Reading a nanobody's grip on a carrier domain, one change at a time

The target is a carrier domain-containing protein from an unclassified Aureimonas; carrier domains are small helical proteins that hold intermediates while partner enzymes work on them. The binder is a nanobody, a single antibody domain that meets its target mainly through three loops, CDR1, CDR2 and CDR3. Residues are numbered sequentially along each chain shown.

Target sequence: MSHPQCDVVLAQVLHAVADVLNVPKTEIGIDTRAADLEAWDSFGHVRIVLALEQLFAVELSMAEIEAADSIAGLVSVIEAAGRRAEARPDQ
Starting nanobody: QVQLVETGGGLVQAGGSLRLSCAASGNTLADYDLGWFRQAPGKQRELVAAINKDGSIKYADSVKGRFTISRDNTKGSVYLQMNSLKPEDTAVYYCAAISKGPGGRISVYWGRGTQVTVSS

In silico complex, binder last:
């Protein structure tokens, strides 16, 4: 368990995606891509982003939204956005 | 760059109707998936209705049978006809245009929003 914080973020992302898309958690994992799930369409992606921004209290850039086409990708952009929020405590 | 402008919001009595419109200056929106989201105070922004570029339509369960989404690719507009309005429909309504670029990358463009207030 080299990165306990990464495991927590992954679990939260998996839960949010399963909930938003109404798919069983057993059908998704870190390697799941948007192309693997019919429910993960254009509006599904936007709904996922909105849910994660609220859950983690972050704002994703358009570039991050465009790049995050997998569970692993979502974890990555959320972690990067979290680091930006910590670096700007006055804003 | 796509700039969306919503119109048609306002104050209406419960049971009434409103029609929202959304357009982009200099863009027909024909290659976009289009939709309406709404956000009530203290709540998450939620999808209300979507109409894809292939014509397929989806609605939130809470608005099925009362709201109708449509698009006019000639004018570059998307509409939301809202009938039988209820106080729980009170929210800021946002137009969204979604494109899929090279490699399947998804871009989303939001309007500034228009207030809908339904009084009892």
């Amino acid at each position: 368990m080299s990165h306990p914080q990464c495991d927590v973020v992954l679990a939260q992302v998996l839960h949010a995606v399963a909930d938003v898309l109404n798919v069983p958690k057993t059908e998704i994992g870190i390697d799941t891509r948007a192309a693997d799930l019919e429910a993960w369409d254009s509006f599904g992606h936007v709904r996922i982003v909105l849910a994660l921004e609220q859950l983690f209290a972050v704002e994703l850039s358009m570039a991050e939204i465009e790049a995050a086409d997998s569970i692993a990708g979502l974890v990555s952009v959320i972690e990067a956005a979290g680091r930006r929020a910590e670096a700007r405590p006055d804003q | 760059q796509v700039q969306l402008v919503e119109t048609g919001g306002g104050l209406v009595q419960a049971g009434g109707s409103l029609r929202l419109s959304c357009a982009a200056s200099g863009n027909t929106l024909a290659d976009y998936d289009l939709g309406w989201f709404r956000q009530a105070p203290g709540k998450q922004r939620e999808l209300v209705a979507a109409i894809n570029k292939d014509g397929s339509i989806k609605y939130a369960d809470s608005v099925k049978g009362r709201f109708t989404i449509s698009r006019d690719n000639t004018k570059g507009s998307v509409y939301l006809q809202m009938n039988s309005l209820k106080p729980e429909d009170t929210a800021v309504y946002y137009c969204a245009a979604i494109s899929k670029g090279p490699g399947g990358r998804i871009s989303v463009y939001w309007g500034r929003g228009t207030q809908v207030t339904v009084s009892s």

The surface it covers is built around one target helix, running from Ser42 through Phe43, His45, Val46, Arg47 and Leu50 to Gln54. Target Asp41 sits in the loop just before it, and Met62 and Glu66 look in from another helical stretch. The patch is greasy in the middle, with acidic residues at its edges. In the starting model, binder Ile98, Val108 and Trp110 cover the greasy center with help from framework residues Phe37 and Leu47. Binder Asp33 hydrogen-bonds to target Ser42, Ser107 does the same with Glu66, and Lys58 forms a salt bridge with Asp41.

Nothing here has been measured: the structures are modelled, and each variant's rise or fall reflects how a structure prediction model scores its interface. Each step tests a variant of the best design so far, called the parent.

1. What happens when a lysine enters CDR1 and a tyrosine enters CDR3? The step is L34K + S107Y. Binder Leu34 only grazes target Phe43, while Ser107 hydrogen-bonds to Glu66 and rests against it. Prediction: the pair ranks far lower, so the parent stays. Lys34 still just grazes Phe43, and Tyr107 keeps only a marginal touch on Glu66. Binder Lys100 picks up hydrogen bonds to the backbone of target Ala34 and Trp40, without rescuing the rank. The lost hydrogen bond to Glu66 may be part of the cost, but the two changes cannot be separated here.

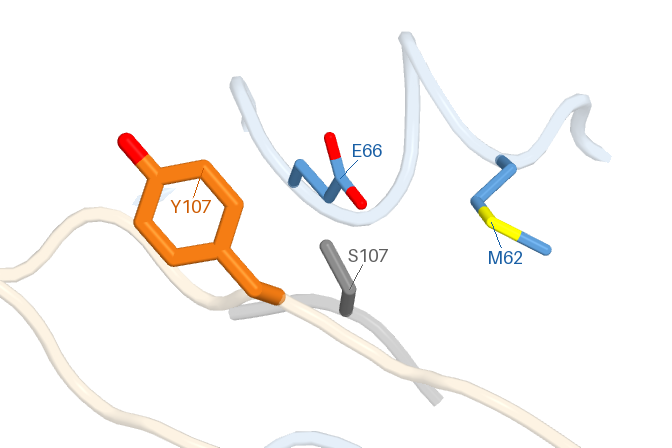
Close-up of S107Y, with the old side chain in gray, the new one in orange and target residues Met62 and Glu66 in blue. Here and below, any dashes link polar atoms that lie close in one sampled model; some don't hold up in repeat predictions, and the text doesn't count them.

2. What does the tyrosine do by itself? This step is S107Y alone, again replacing the serine that hydrogen-bonds to target Glu66. Prediction: it ranks far lower than the parent. Tyr107 still lies against Glu66, but the hydrogen bond is gone. The likely reason is that a small polar side chain suits this spot better than a bulky aromatic one. S107Y is therefore damaging on its own, and any effect of L34K remains unknown.

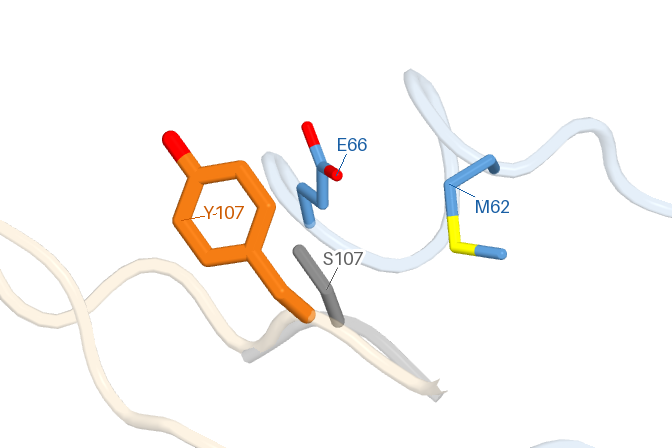
Close-up of S107Y alone, near target residues Met62 and Glu66.

3. Can two CDR3 residues be swapped for close relatives? The step is I98V + S107Q. Binder Ile98 sits against target Ser42, Phe43 and Val46; Ser107 has its hydrogen bond and contact with Glu66. Prediction: the double change underperforms the parent in silico, which is kept. Val98 touches the same three residues, and Gln107 keeps the hydrogen bond but loses the packing. Valine's smaller greasy surface may also cost something, though the pair leaves the blame shared.

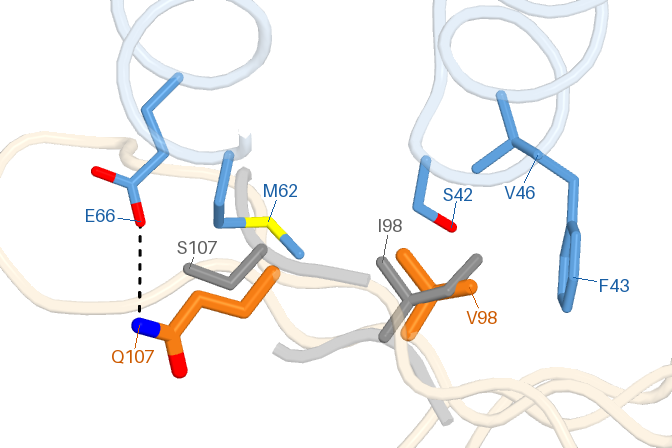
Close-up of I98V and S107Q, with target residues Ser42, Phe43, Val46, Met62 and Glu66.

4. How much do an arginine and a tyrosine hydroxyl matter in CDR3? The step is R105P + Y109F. Binder Arg105 lies along target Glu66, and Tyr109 rests on Met62. Prediction: the variant ranks level with the parent, and neither change is carried forward. Pro105 and Phe109 keep those same contacts, although the Lys58 salt bridge with target Asp41 disappears from the model. Tyr109's hydroxyl had no modelled partner on the target, which may be why phenylalanine serves as well.

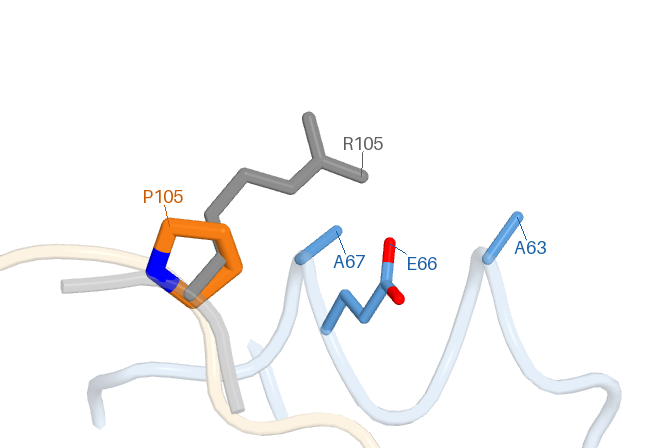
Close-up of R105P, with target residues Ala63, Glu66 and Ala67.

5. Can a residue that does not touch the target still matter? The step is G55D, in CDR2, where Gly55 has no steady contact with the target. Prediction: it ranks lower, and the parent stands. Asp55 makes no steady contact either. Elsewhere, binder Asp33 now rests against target Ser42, while Lys58 loses its salt bridge with Asp41. One plausible cost is adding negative charge to a binder that faces an acidic-edged patch, but the contacts do not settle it.

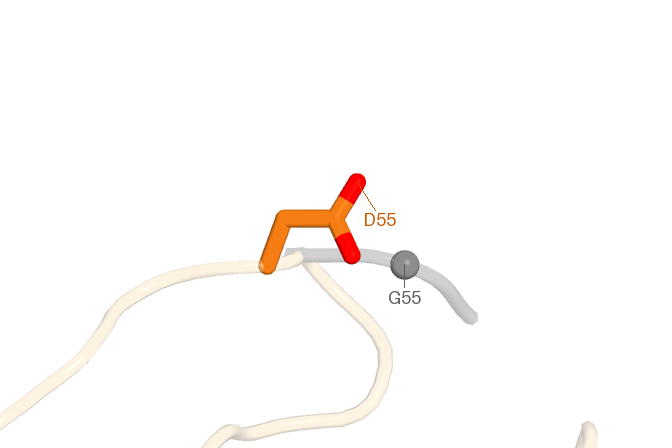
Close-up of G55D, where no target residue is close enough to be drawn.

6. Could an aromatic residue replace the acid in CDR1? The step is D33Y. Binder Asp33 hydrogen-bonds to target Ser42 and sits against Phe43. Prediction: the variant falls far below the parent in rank. The model no longer places the side chain reliably, so there are no new contacts to interpret. Losing the acid's hydrogen bond to Ser42 is a likely part of the problem.

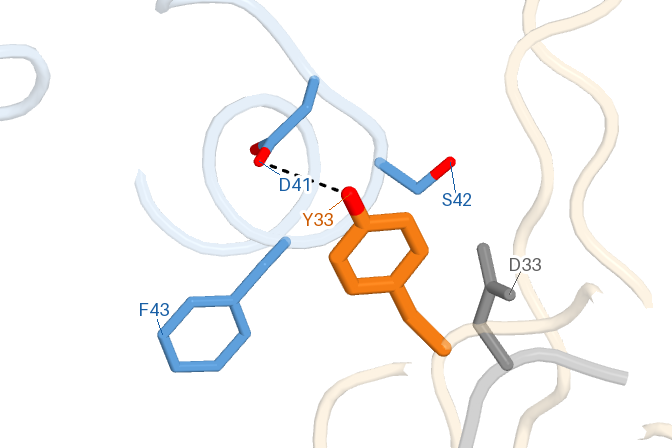
Close-up of D33Y, with target residues Asp41, Ser42 and Phe43.

7. What does proline do at position 106? The step is I106P, in CDR3, where binder Ile106 rests on target His45. Prediction: it underperforms in silico, and the parent is unchanged. Pro106 gives up His45 and only skims Glu66. The lost apolar contact with His45 probably accounts for some of the drop.

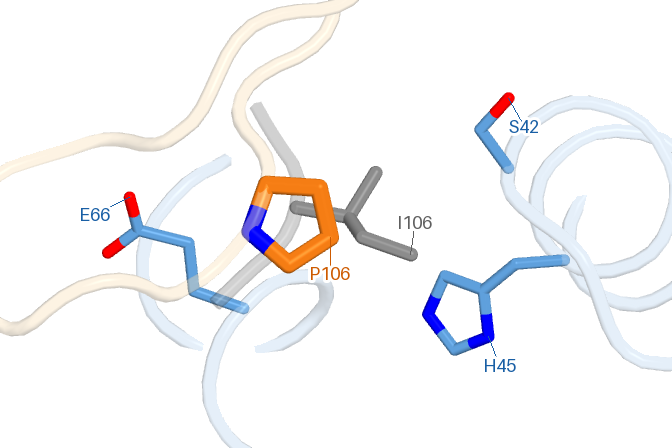
Close-up of I106P, with target residues Ser42, His45 and Glu66.

8. Is there room for a larger residue at position 108? The step is V108Y. Binder Val108 sits against target Val46. Prediction: the change ranks far lower, despite a longer list of contacts. Tyr108 reaches Val46, Met62 and Ile65, but the whole binder shifts in the model. The spot is probably too tight for tyrosine's bulk, so extra contacts come at the expense of the overall fit.

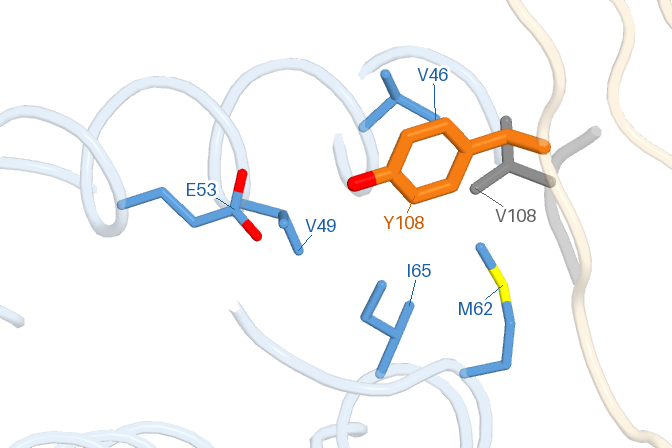
Close-up of V108Y, with target residues Val46, Val49, Glu53, Met62 and Ile65.

9. And what of an aromatic residue at 106? The step is I106Y, again replacing the isoleucine that rests on target His45. Prediction: it outperforms the parent in silico and becomes the new parent. Tyr106 spreads over Asp41, Ser42 and His45. Binder Arg105 now forms a salt bridge with target Asp69, and Asp33 also touches Ser42, while the salt bridge between Lys58 and Asp41 is lost. Tyrosine's wider surface is a reasonable explanation for the gain.

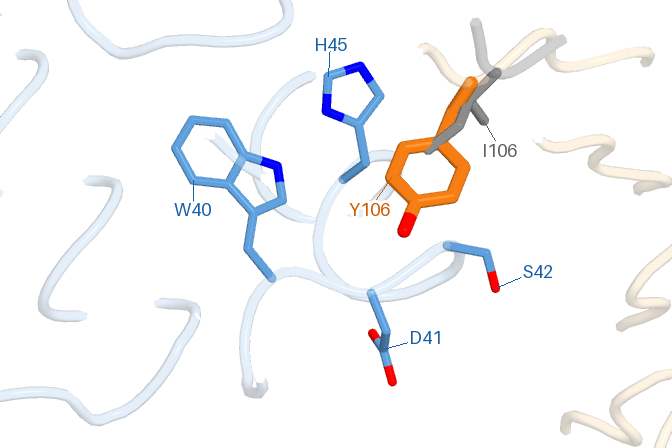
Close-up of I106Y, with target residues Trp40, Asp41, Ser42 and His45.

10. Would a larger greasy residue fill CDR2 better? The step is A50L. Binder Ala50 sits against target Phe43. Prediction: it ranks far lower, so Ala50 remains. Leu50 still meets Phe43, but binder Phe37 and Ile98 lose their contacts with that residue, and Val108 loses Val46. The added bulk appears to push its neighbors off the greasy center.

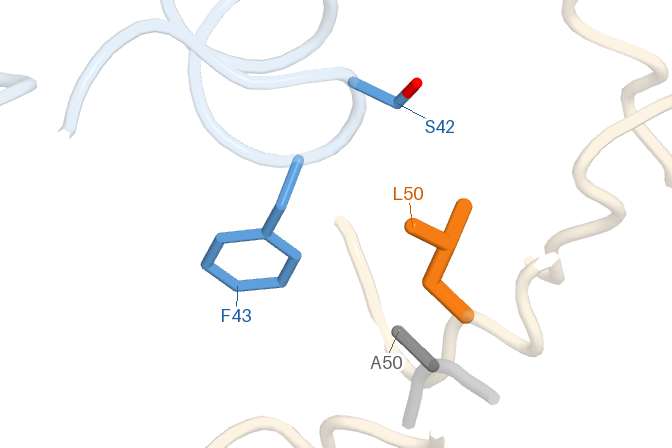
Close-up of A50L, with target residues Ser42 and Phe43.

11. How do two smaller side chains fare together? The step is D33S + Y106L. Binder Asp33 hydrogen-bonds to target Ser42 and also touches Phe43; Tyr106 covers Asp41, Ser42 and His45. Prediction: the pair ranks far lower than the parent. Neither new side chain is placed with any certainty. Losing the acid at 33 again seems a likely contributor, but the step does not isolate it from Y106L.

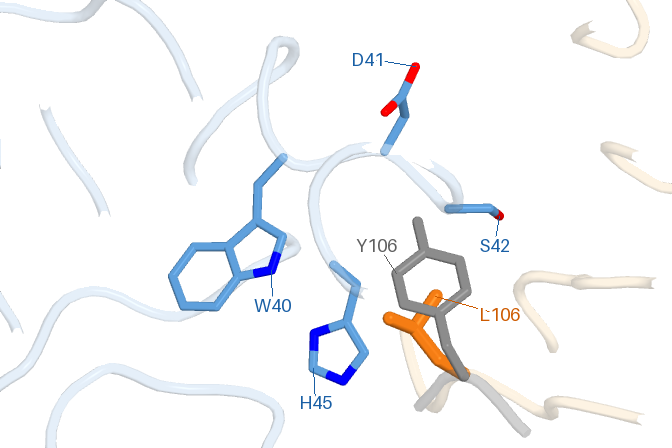
Close-up of Y106L, with target residues Trp40, Asp41, Ser42 and His45.

12. Can the isoleucine at the center become aromatic? The step is I98F. Binder Ile98 touches target Ser42, Phe43 and Val46. Prediction: the variant drops far below the parent, which keeps its isoleucine. The model offers no dependable position for Phe98. The ring is probably too large for this enclosed, greasy spot.

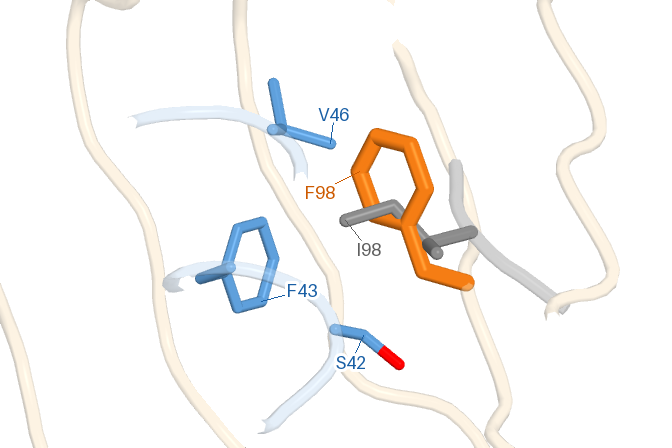
Close-up of I98F, with target residues Ser42, Phe43 and Val46.

13. What if a bare glycine in CDR3 gains a ring? The step is G104F. Binder Gly104 merely brushes target Ala34. Prediction: it ranks about even with the parent and is not adopted. Phe104 settles on target Ala35, and Ser107 regains packing against Glu66, but Arg105 loses its contact and salt bridge with Asp69. New aromatic contact may simply be offset by the lost charge pair.

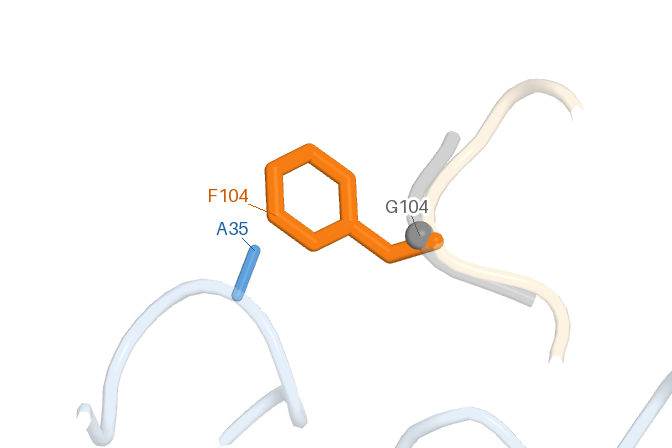
Close-up of G104F, with target residue Ala35.

14. Does the same ring behave differently with a partner in CDR2? The step is N52Y + G104F. Binder Asn52 lightly brushes target Ser42 and Phe43, and Gly104 brushes Ala34. Prediction: the pair ranks higher, and both changes enter the new parent. Tyr52 hydrogen-bonds to Asp41 and rests on Asp41 and Phe43, while Phe104 now covers Ala34, Trp40 and Asp69. The Lys58 salt bridge with Asp41 returns, though Arg105 again loses Asp69. Because G104F alone made no real difference to this same parent, the gain seems to depend on N52Y, either by itself or in combination.

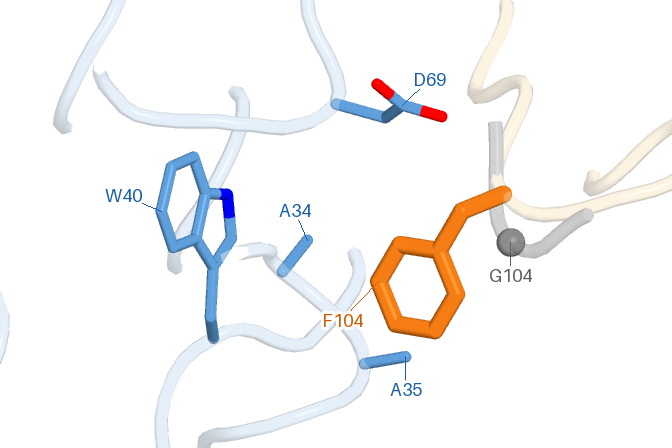
Close-up of G104F from the paired change, with target residues Ala34, Ala35, Trp40 and Asp69.

15. Can CDR3 take a threonine at 101 and a smaller residue at 106? The step is G101T + Y106V. Binder Gly101 has no steady target contact, and Tyr106 covers target Asp41, Ser42 and His45. Prediction: the variant outperforms its parent in silico, and both changes are kept. Thr101 still touches nothing steadily, and Val106 retains only His45. Meanwhile, binder Lys100 comes to rest on Ser42, and Arg105 forms a salt bridge with Glu66. These contacts do not clearly explain the gain, nor do they divide it between the two changes.

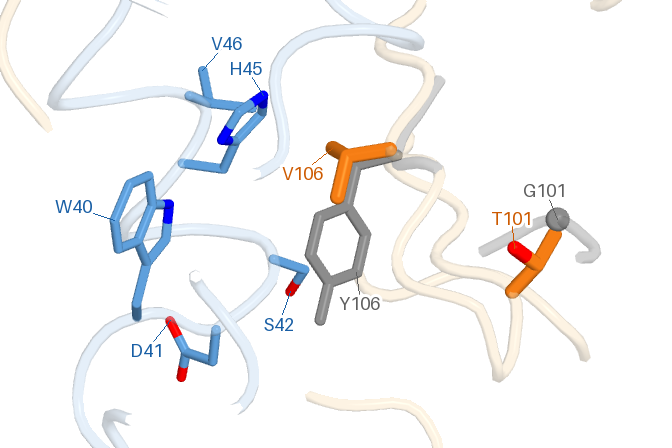
Close-up of G101T and Y106V, with target residues Trp40, Asp41, Ser42, His45 and Val46.

16. Are two lysines needed near the target's acidic edge? The step is K58S + K100M. In this parent, binder Lys58 has only a marginal contact with target Asp41, and Lys100 rests on Ser42. Prediction: the rank hardly moves, and the lysines stay. Ser58 has no steady contact, and Met100 just skirts Ser42. Neither lysine had a modelled salt bridge to lose here, which fits the flat result.

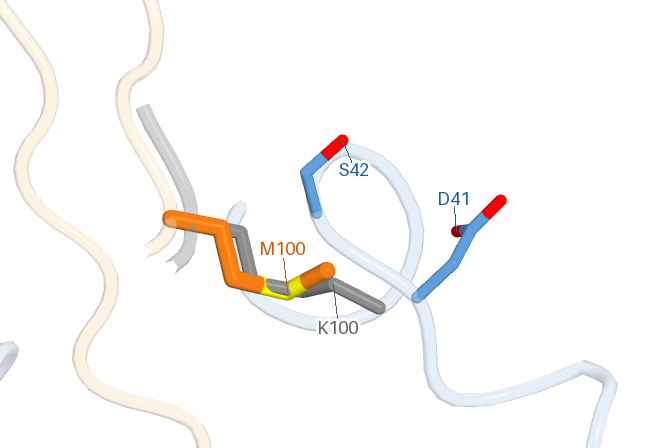
Close-up of K100M, with target residues Asp41 and Ser42.

17. How much do polar groups at 52 and 105 contribute? The step is Y52F + R105V. Binder Tyr52 hydrogen-bonds to target Asp41 and rests on Asp41 and Phe43; Arg105 touches Glu66 and forms a salt bridge with it. Prediction: the variant is roughly level with the parent, which is retained. Phe52 and Val105 keep the packing but lose the hydrogen bond and salt bridge. Packing may therefore matter more than these polar links.

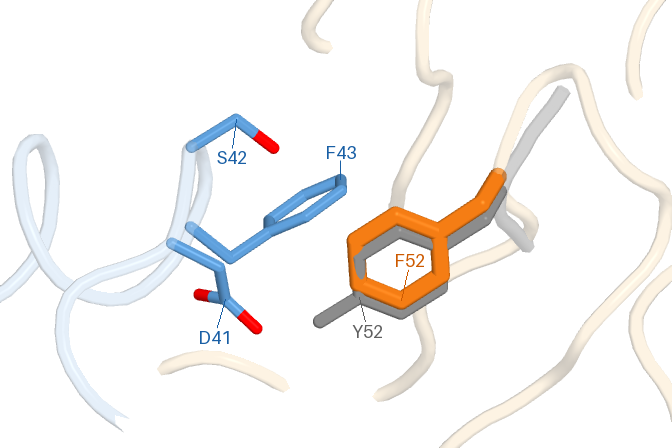
Close-up of Y52F, with target residues Asp41, Ser42 and Phe43.

18. Will another greasy side chain do at 104? The step is F104L. Binder Phe104 now spans target Ala34, Trp40, Asp41, His45 and Asp69. Prediction: leucine ranks lower, so phenylalanine stays. Leu104 keeps Ala34, Trp40 and Asp41 but loses His45 and Asp69, and Arg105's salt bridge with Glu66 also vanishes. Leucine's smaller, non-aromatic surface probably covers this area less well.

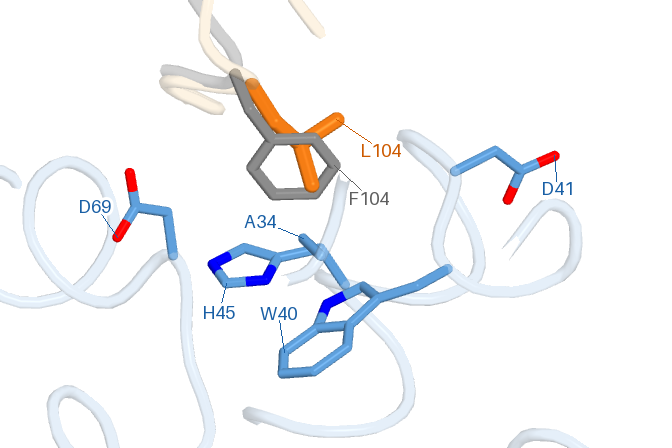
Close-up of F104L, with target residues Ala34, Trp40, Asp41, His45 and Asp69.

The best design overall is the parent from step 15. It differs from the starting nanobody by N52Y, G101T, G104F and I106V, and is predicted to rank far higher than that starting point.

Final nanobody: QVQLVETGGGLVQAGGSLRLSCAASGNTLADYDLGWFRQAPGKQRELVAAIYKDGSIKYADSVKGRFTISRDNTKGSVYLQMNSLKPEDTAVYYCAAISKTPGFRVSVYWGRGTQVTVSS

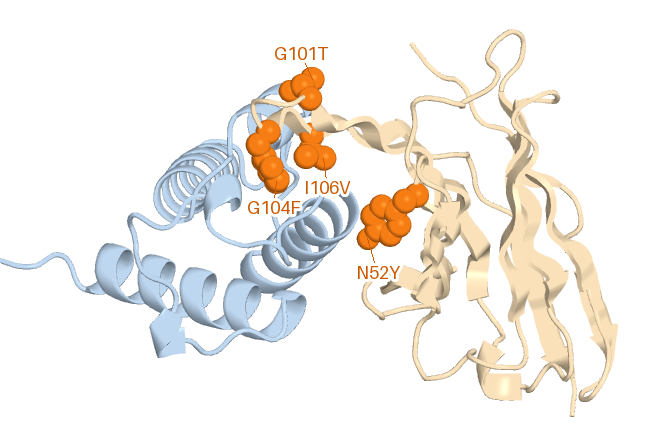
The whole final complex, with the target in pale blue, the binder in pale orange and the side chains that differ from the start shown as orange spheres.

What does this target want from a binder? The predictions favor a compact, greasy core over target Phe43 and Val46, with alanine at binder position 50, isoleucine at 98 and valine at 108. Larger residues at each of these positions rank far lower. Framework residues Phe37, Leu47 and Trp110 also cover this center in the model, but they were never varied.

Around that core, the predictions favor two small polar anchors: Asp33 facing target Ser42, and Ser107 facing Glu66. Tyrosine ranks far lower at either position. The other replacements, serine at 33 and glutamine at 107, also rank lower, but each was tested alongside a second change.

Toward the target's Trp40 and Asp41 side, aromatic surface looks useful. Phenylalanine is favored over leucine at 104, and position 52 appears to suit tyrosine, with phenylalanine a possible substitute. Position 106 is more flexible: tyrosine improves on isoleucine, valine later works alongside G101T, and proline ranks lower.

Charge at the edge seems less decisive. Paired changes that remove Lys58, Lys100 or Arg105 leave the rank about level, so their salt bridges look optional. An added acid at position 55 is best avoided. More broadly, a longer list of contacts is no guarantee of a better prediction: V108Y gains contacts and still ranks far lower.